# Reshaping a nanobody against a TFIIB cyclin-like domain

The target is a transcription factor TFIIB cyclin-like domain-containing protein: MYRASDRVDNEAWIELVEKACASLDLDEQTRSTAVDLFLSRAPDDDRGKRVAAAASLYAAGLIRGEERSQSAVADAMDVSRLSVQKRWKPILEDAGFSPPSW

The starting binder is a nanobody (VHH) of 119 residues: EVQLVESGGGLVQPGGSLRLSCAASGFTFSSFWMSWVRQAPGKGLEWVATIDSDGDDIDYVDSVKGRFTISRDNAKKSLYLQMNSLRAEDTAVYYCARGSPYVSSSSYRGQGTLVTVSS

Numbering runs sequentially along each chain and follows no antibody scheme. Target residues are always marked as such, and all others belong to the binder.

The site has a hydrophobic patch, where target L62, I63, W88 and L92, on helices, meet a loop running from target F97 to W102. A polar loop spans target G65 to S69, and target R81 and K89 supply positive charge. The starting nanobody covers the patch with W33 and CDR3, and meets the positive charges with acidic residues in CDR2.

Each step makes one or two replacements in the current lead, the best design so far. All structures and effects described here are model predictions, untested by experiment.

## Step 1: W33R

The W33R variant, altered in CDR1, is predicted to bind less strongly than the starting design. W33 hydrogen-bonds to target Y58 and rests against target L62 and W88, while its backbone bonds to target E67. With arginine, the binder cannot be placed reliably. A flexible, charged chain is probably a poor substitute for a broad ring on this surface, and W33 stays.

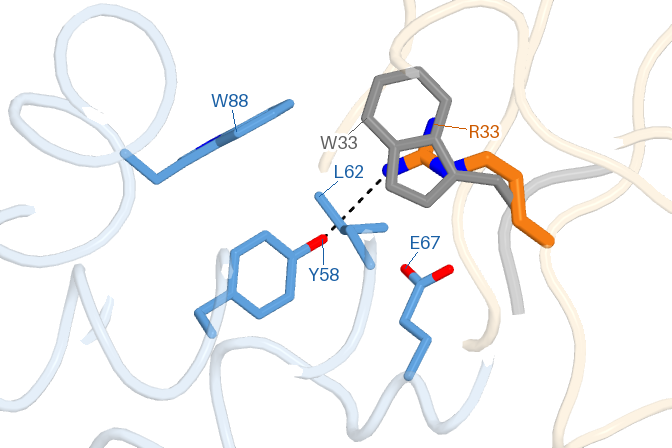
W33R near target Y58, L62, E67 and W88, with the old side chain in gray, the new one in orange and target residues in blue. Here and below, any dashes link polar atoms that lie close in one sampled model; only those that persist from model to model count as bonds in the text.

## Step 2: W33R and Y102V

W33R with Y102V is a large predicted loss for binding. Y102, in CDR3, lies against target W88, L92, F97, S98 and P99, a spread that valine is likely too short to cover. No dependable pose emerges, and the pair is dropped. The fall is steeper than with W33R alone, suggesting that the ring at binder position 102 matters too.

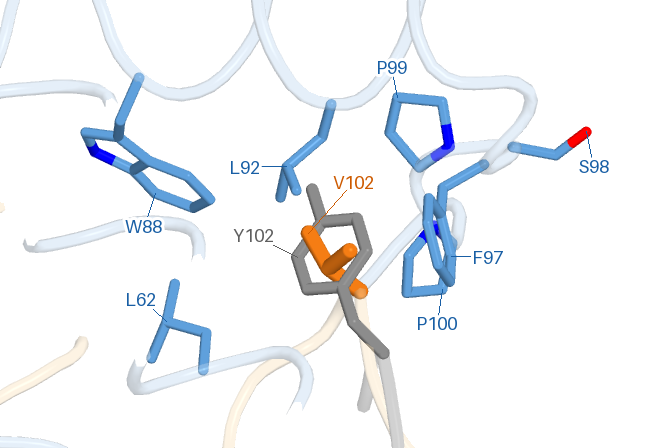
Y102V among target W88, L92, F97, S98 and P99.

## Step 3: D57Y and S100W

For D57Y with S100W, predicted binding is much lower. D57, in CDR2, forms a salt bridge with target K89 and a hydrogen bond with target Q85. S100, in CDR3, sits close enough to bond to the backbone of target L62. The variant's position is uncertain, so lost charge, crowding by tryptophan or both could be responsible. Neither replacement is kept.

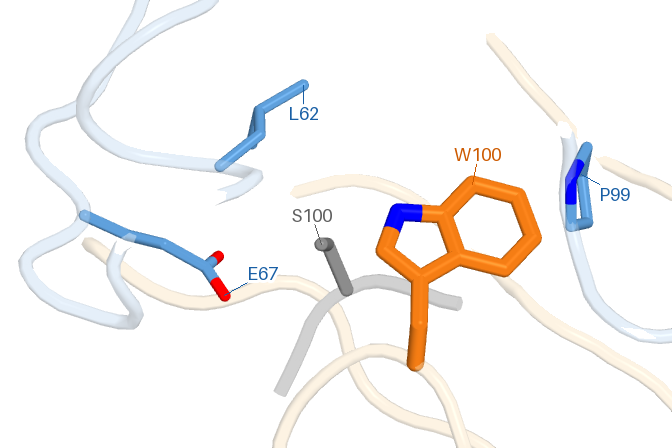
S100W laid onto the earlier design's pose, beside target L62, E67 and P99.

## Step 4: Y102W

Introducing Y102W increases the binder's predicted affinity. The larger ring still touches target W88, L92, S98 and P99, gives up target F97, and reaches target K89, E93 and P100. Wider coverage plausibly explains the gain. Elsewhere, D59 and V61 pick up contacts with the target's own W102, while D57 loses its bond to target Q85. This variant becomes the current lead.

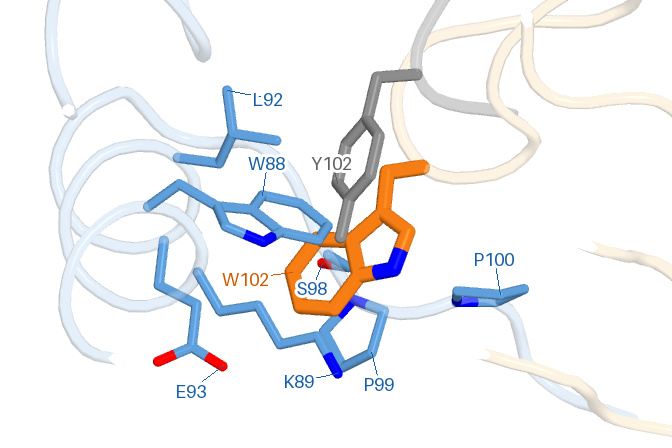
Y102W with target W88, K89, L92, E93, S98, P99 and P100.

## Step 5: D54E

The D54E variant is predicted to bind more strongly than the current lead. Aspartate at this CDR2 position only grazes the target. Glutamate lies against target S69 and hydrogen-bonds to the backbones of target Q70 and S71, as well as the latter's side chain. Since the charge is the same, the benefit probably comes from an extra methylene of reach. E54 is carried forward.

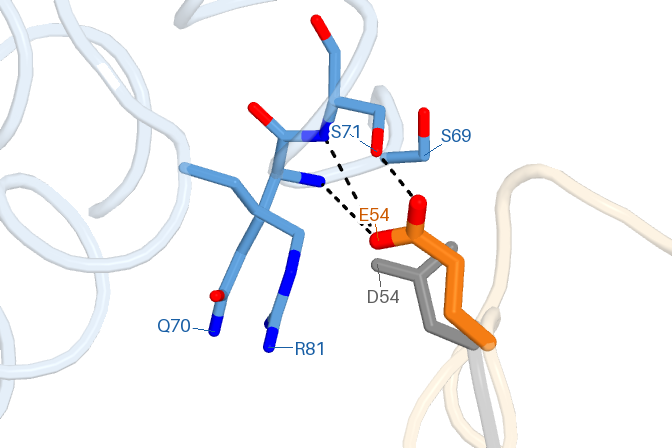
D54E beside target S69, Q70, S71 and R81.

## Step 6: W33Y

W33Y is a large loss for modelled binding. In the current lead, W33 still bonds to target Y58 and leans on target W88, but the tyrosine variant has no well-defined pose. Taken with step 1, this suggests that the site needs tryptophan's particular shape and hydrogen-bond geometry, which being aromatic does not guarantee. W33 remains.

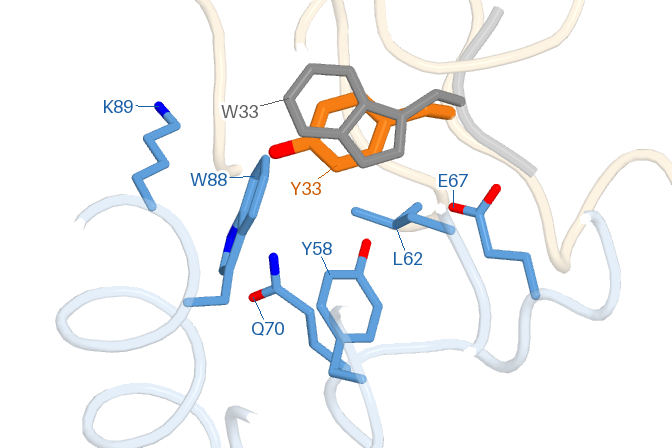
W33Y surrounded by target Y58, L62, E67 and W88.

## Step 7: D57E and S106R

For D57E with S106R, predicted binding is higher. E57 makes the same contacts as D57 in the current lead: the salt bridge with target K89 and the bond to target Q85, which has reappeared. In CDR3, S106 has no lasting contact, whereas R106 lies along target R64 and G65 and bonds to the backbone of target I63.

The pair gains despite R106 nearing the like charge of target R64, and despite E54 losing its bonds to the target backbone. The new arginine contacts are a plausible cause, but neither replacement is tested alone. Both join the current lead.

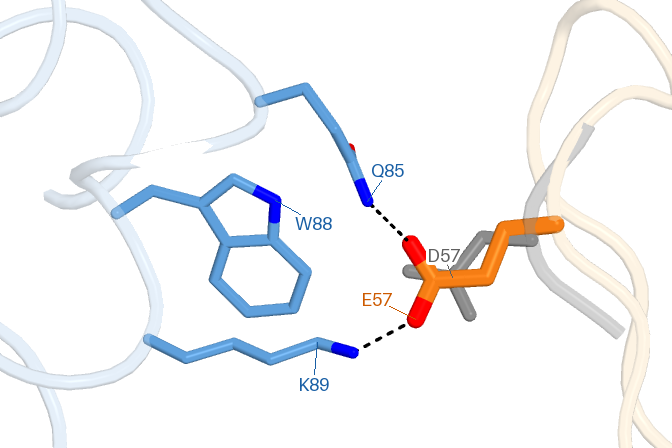
D57E next to target Q85, W88 and K89.

## Step 8: T50P

Introducing T50P decreases predicted affinity. T50, in CDR2, touches target W102, and proline lets that contact go. Proline also lacks a backbone NH and may disturb the local strand. Although V103 gains contact with target L62, the variant is set aside.

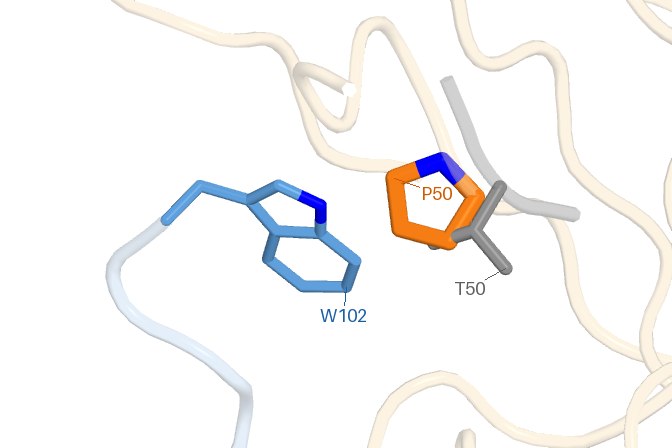
T50P beside target W102.

## Step 9: V103G

The V103G variant is expected to bind far less strongly than the current lead. V103, in CDR3, nestles against target I63 and F97, while glycine hardly reaches the patch. Other contacts shift too, including loss of the E57 bond to target Q85. Glycine probably leaves a hydrophobic gap and loosens the loop, so valine stays.

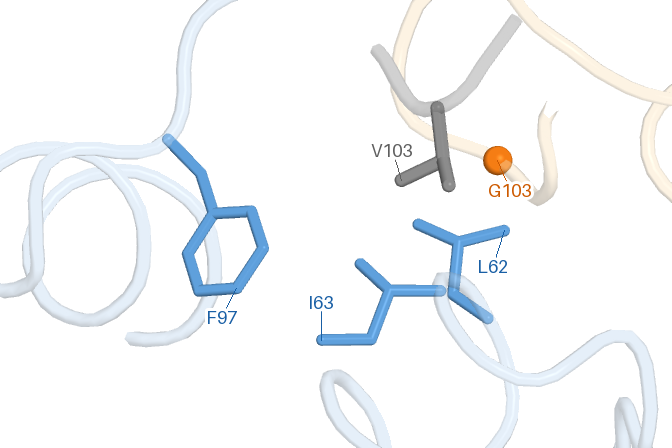
V103G with target L62, I63 and F97.

## Step 10: W102S and V103I

W102S with V103I is a large predicted loss for binding. The model cannot settle on a placement for this variant. Serine is unlikely to replace the ring's broad contact with target W88, L92, P99 and their neighbours, although isoleucine could also crowd target I63 and F97. The effects cannot be separated, and both replacements are discarded.

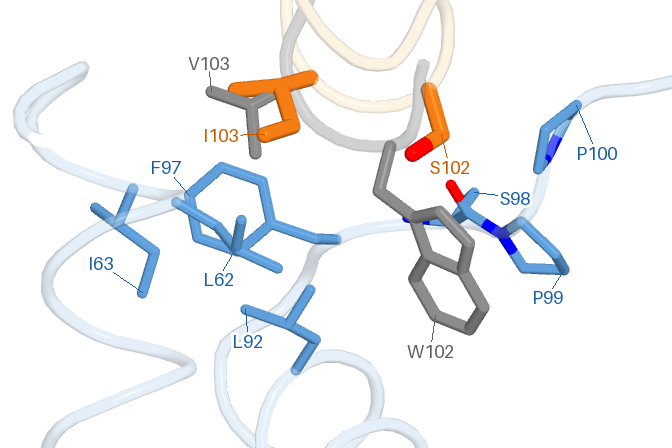
W102S and V103I laid onto the earlier design's pose, near target I63, L92, F97 and P99.

## Step 11: S53F

For S53F, computed binding is much lower. The small S53, in CDR2, sits against target S69, and with phenylalanine no reliable complex is found. A bulky nonpolar ring may simply have no room beside this polar loop. S53 is retained.

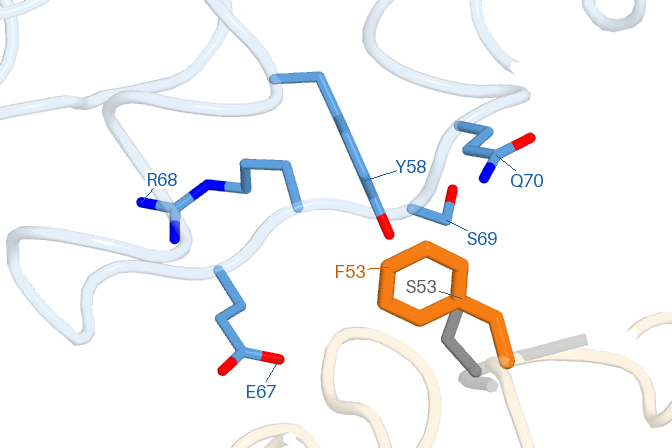
S53F laid onto the earlier design's pose, by target E67, R68, S69 and Q70.

## Step 12: F32K and W102R

Introducing F32K and W102R sharply decreases predicted affinity. F32, in CDR1, rests on target E67, and binder W102 covers the hydrophobic patch. Positive side chains might seem suited to nearby target E67 and E93, yet the variant finds no convincing pose. Lost aromatic packing may outweigh any attraction, though neither replacement is isolated. The current lead stands.

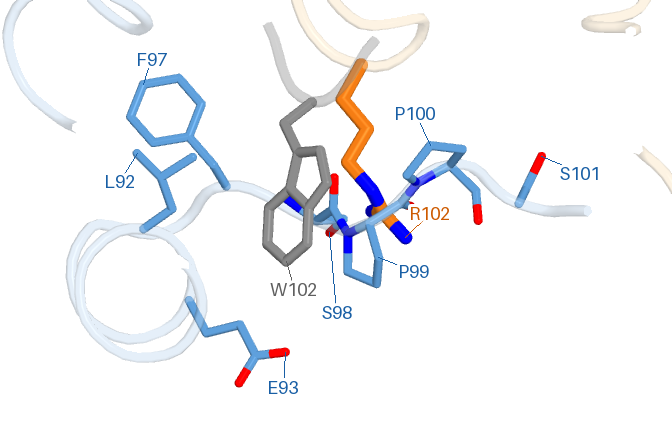
W102R laid onto the earlier design's pose, among target L92, E93, F97 and P99.

## Step 13: D56Q and E57W

The variant with D56Q and E57W is predicted to bind far less strongly than the current lead. D56 pairs with target R81, and E57 with target K89. Neutral replacements cannot form those salt bridges, and tryptophan adds considerable bulk. Either factor could explain why the binder's placement becomes uncertain. Both acids stay.

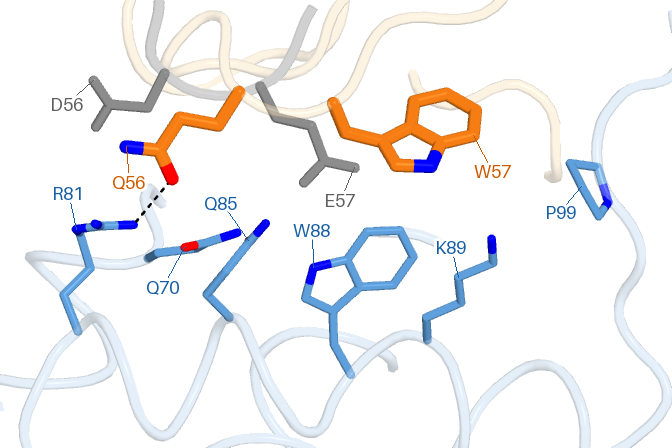
D56Q and E57W near target R81, Q85, W88 and K89.

## Step 14: W102Y

W102Y, which restores the starting residue, is a large loss for predicted binding. Tyrosine regains target F97 but no longer reaches target K89 and E93. Farther away, T50 loses touch with target W102, and D52 loses a salt bridge with target R81. This single replacement supports the reading of step 4, that the wider ring fits better, and tryptophan is kept.

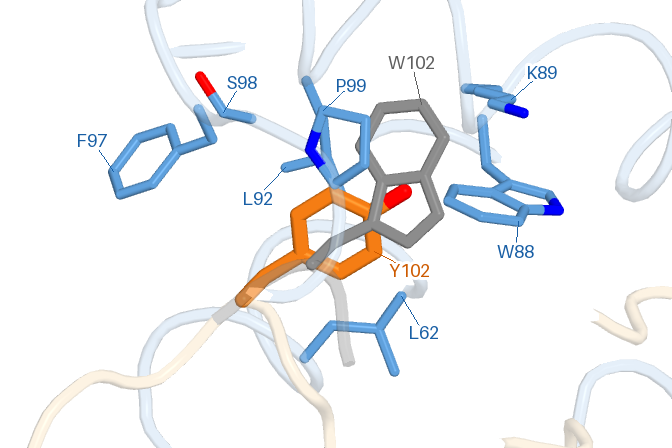
W102Y with target W88, K89, L92, F97, S98 and P99.

## Step 15: W33Y and G99N

For W33Y with G99N, modelled binding is much lower. The pair removes the tryptophan that engages target Y58 and W88, and adds a side chain in CDR3 where G99 only brushes target E67. No trustworthy pose results, and neither is adopted. Because W33Y alone is already very costly, this says little about G99N.

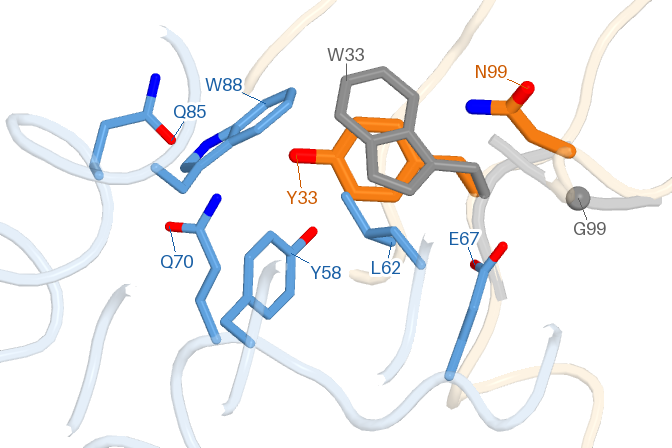
W33Y and G99N laid onto the earlier design's pose, near target Y58, L62, E67 and W88.

## Step 16: R106Y

Introducing R106Y greatly decreases predicted affinity. Tyrosine makes no persistent contact, giving up arginine's bond to the backbone of target I63 and its packing against target R64 and G65. T50 and E54 also lose contacts. R106 stays, its reach and hydrogen bonding apparently worth more than relief from the neighbouring positive charge.

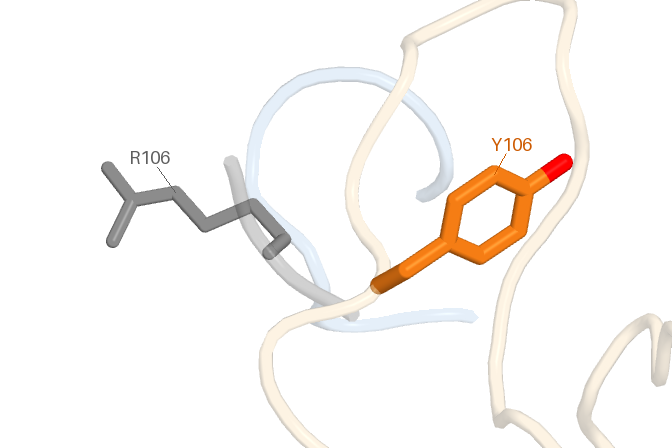
R106Y with the old binder laid onto the new pose and no target residue close enough to draw.

## Step 17: S31N and F32Y

The variant with S31N and F32Y is predicted to bind more strongly than the current lead. In CDR1, S31 only skims the polar loop, while N31 settles against target R68. Y32 keeps the ring contact with target E67 and adds a hydrogen bond to the backbone of target G65. Either or both may supply the gain, and both are carried forward.

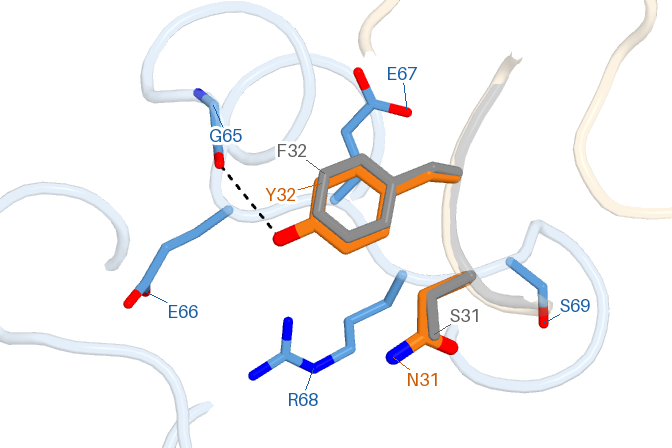
S31N and F32Y along target G65, E66, E67, R68 and S69.

## Step 18: D52N and D56T

D52N with D56T is a predicted loss for binding. In the current lead, D52, E54 and D56 all form salt bridges with target R81. Neither neutral replacement holds a contact, and E54 also lets go of that arginine, though it regains a bond to the backbone of target Q70. Polarity alone seems not to substitute for charge here, so the aspartates remain.

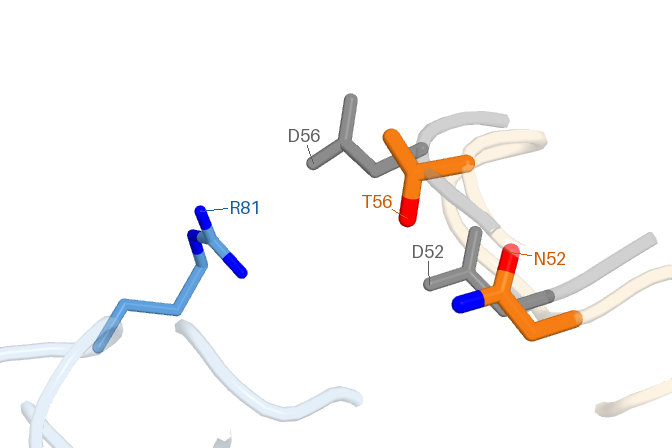
D52N and D56T beside target R81.

## Step 19: R98S

For R98S, predicted binding is lower. R98, at the base of CDR3, scarcely meets target G65, so its direct contacts do not explain the result. With serine, R106 loses its packing against target R64, while N31 gains a bond to the backbone of target S69. R98 may help support the loop, and it is retained.

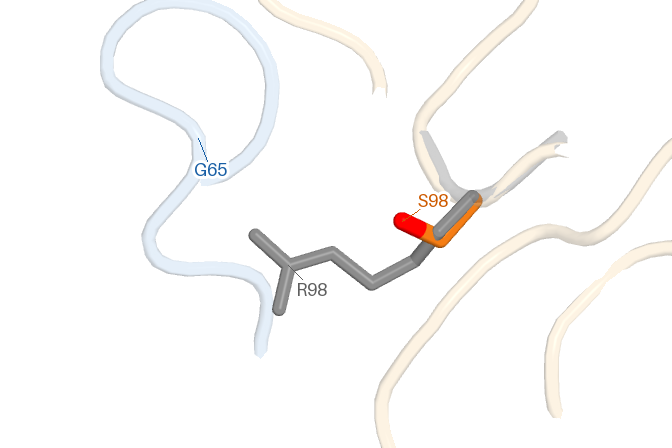
R98S near target G65.

## The resulting design

The best design overall is the lead from step 17: EVQLVESGGGLVQPGGSLRLSCAASGFTFSNYWMSWVRQAPGKGLEWVATIDSEGDEIDYVDSVKGRFTISRDNAKKSLYLQMNSLRAEDTAVYYCARGSPWVSSRSYRGQGTLVTVSS

It carries S31N, F32Y, D54E, D57E, Y102W and S106R. It is predicted to bind far better than the starting nanobody, with a confidently modelled interface.

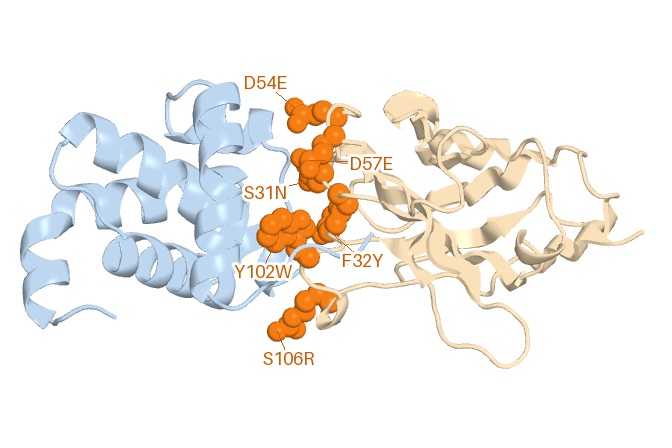
The whole final complex, with the target in pale blue, the binder in pale orange and side chains that differ from the start as orange spheres.

## What this target wants from a binder

The predictions favor a hydrophobic core built on tryptophan at binder positions 33 and 102, both touching target W88, with V103 against target I63 and F97. Even tyrosine falls well short at either tryptophan position.

Beside that core, they favor an acidic CDR2, with D52, E54 and D56 around target R81 and an acid at position 57 facing target K89. The longer glutamate is preferred at position 54, where it reaches target S71. Along the stretch from target R64 to R68, they favor arginine at binder position 106 and the pairing of N31 with Y32.

The changes to avoid, by these predictions, are shrinking or charging the core, neutralizing the CDR2 acids, putting a large ring at position 53 or proline at 50, and trading R98 for serine or R106 for tyrosine. Bulk at position 100 is also suspect, though it is tried only in a pair. The favored replacements mostly preserve a residue's chemistry while extending its reach.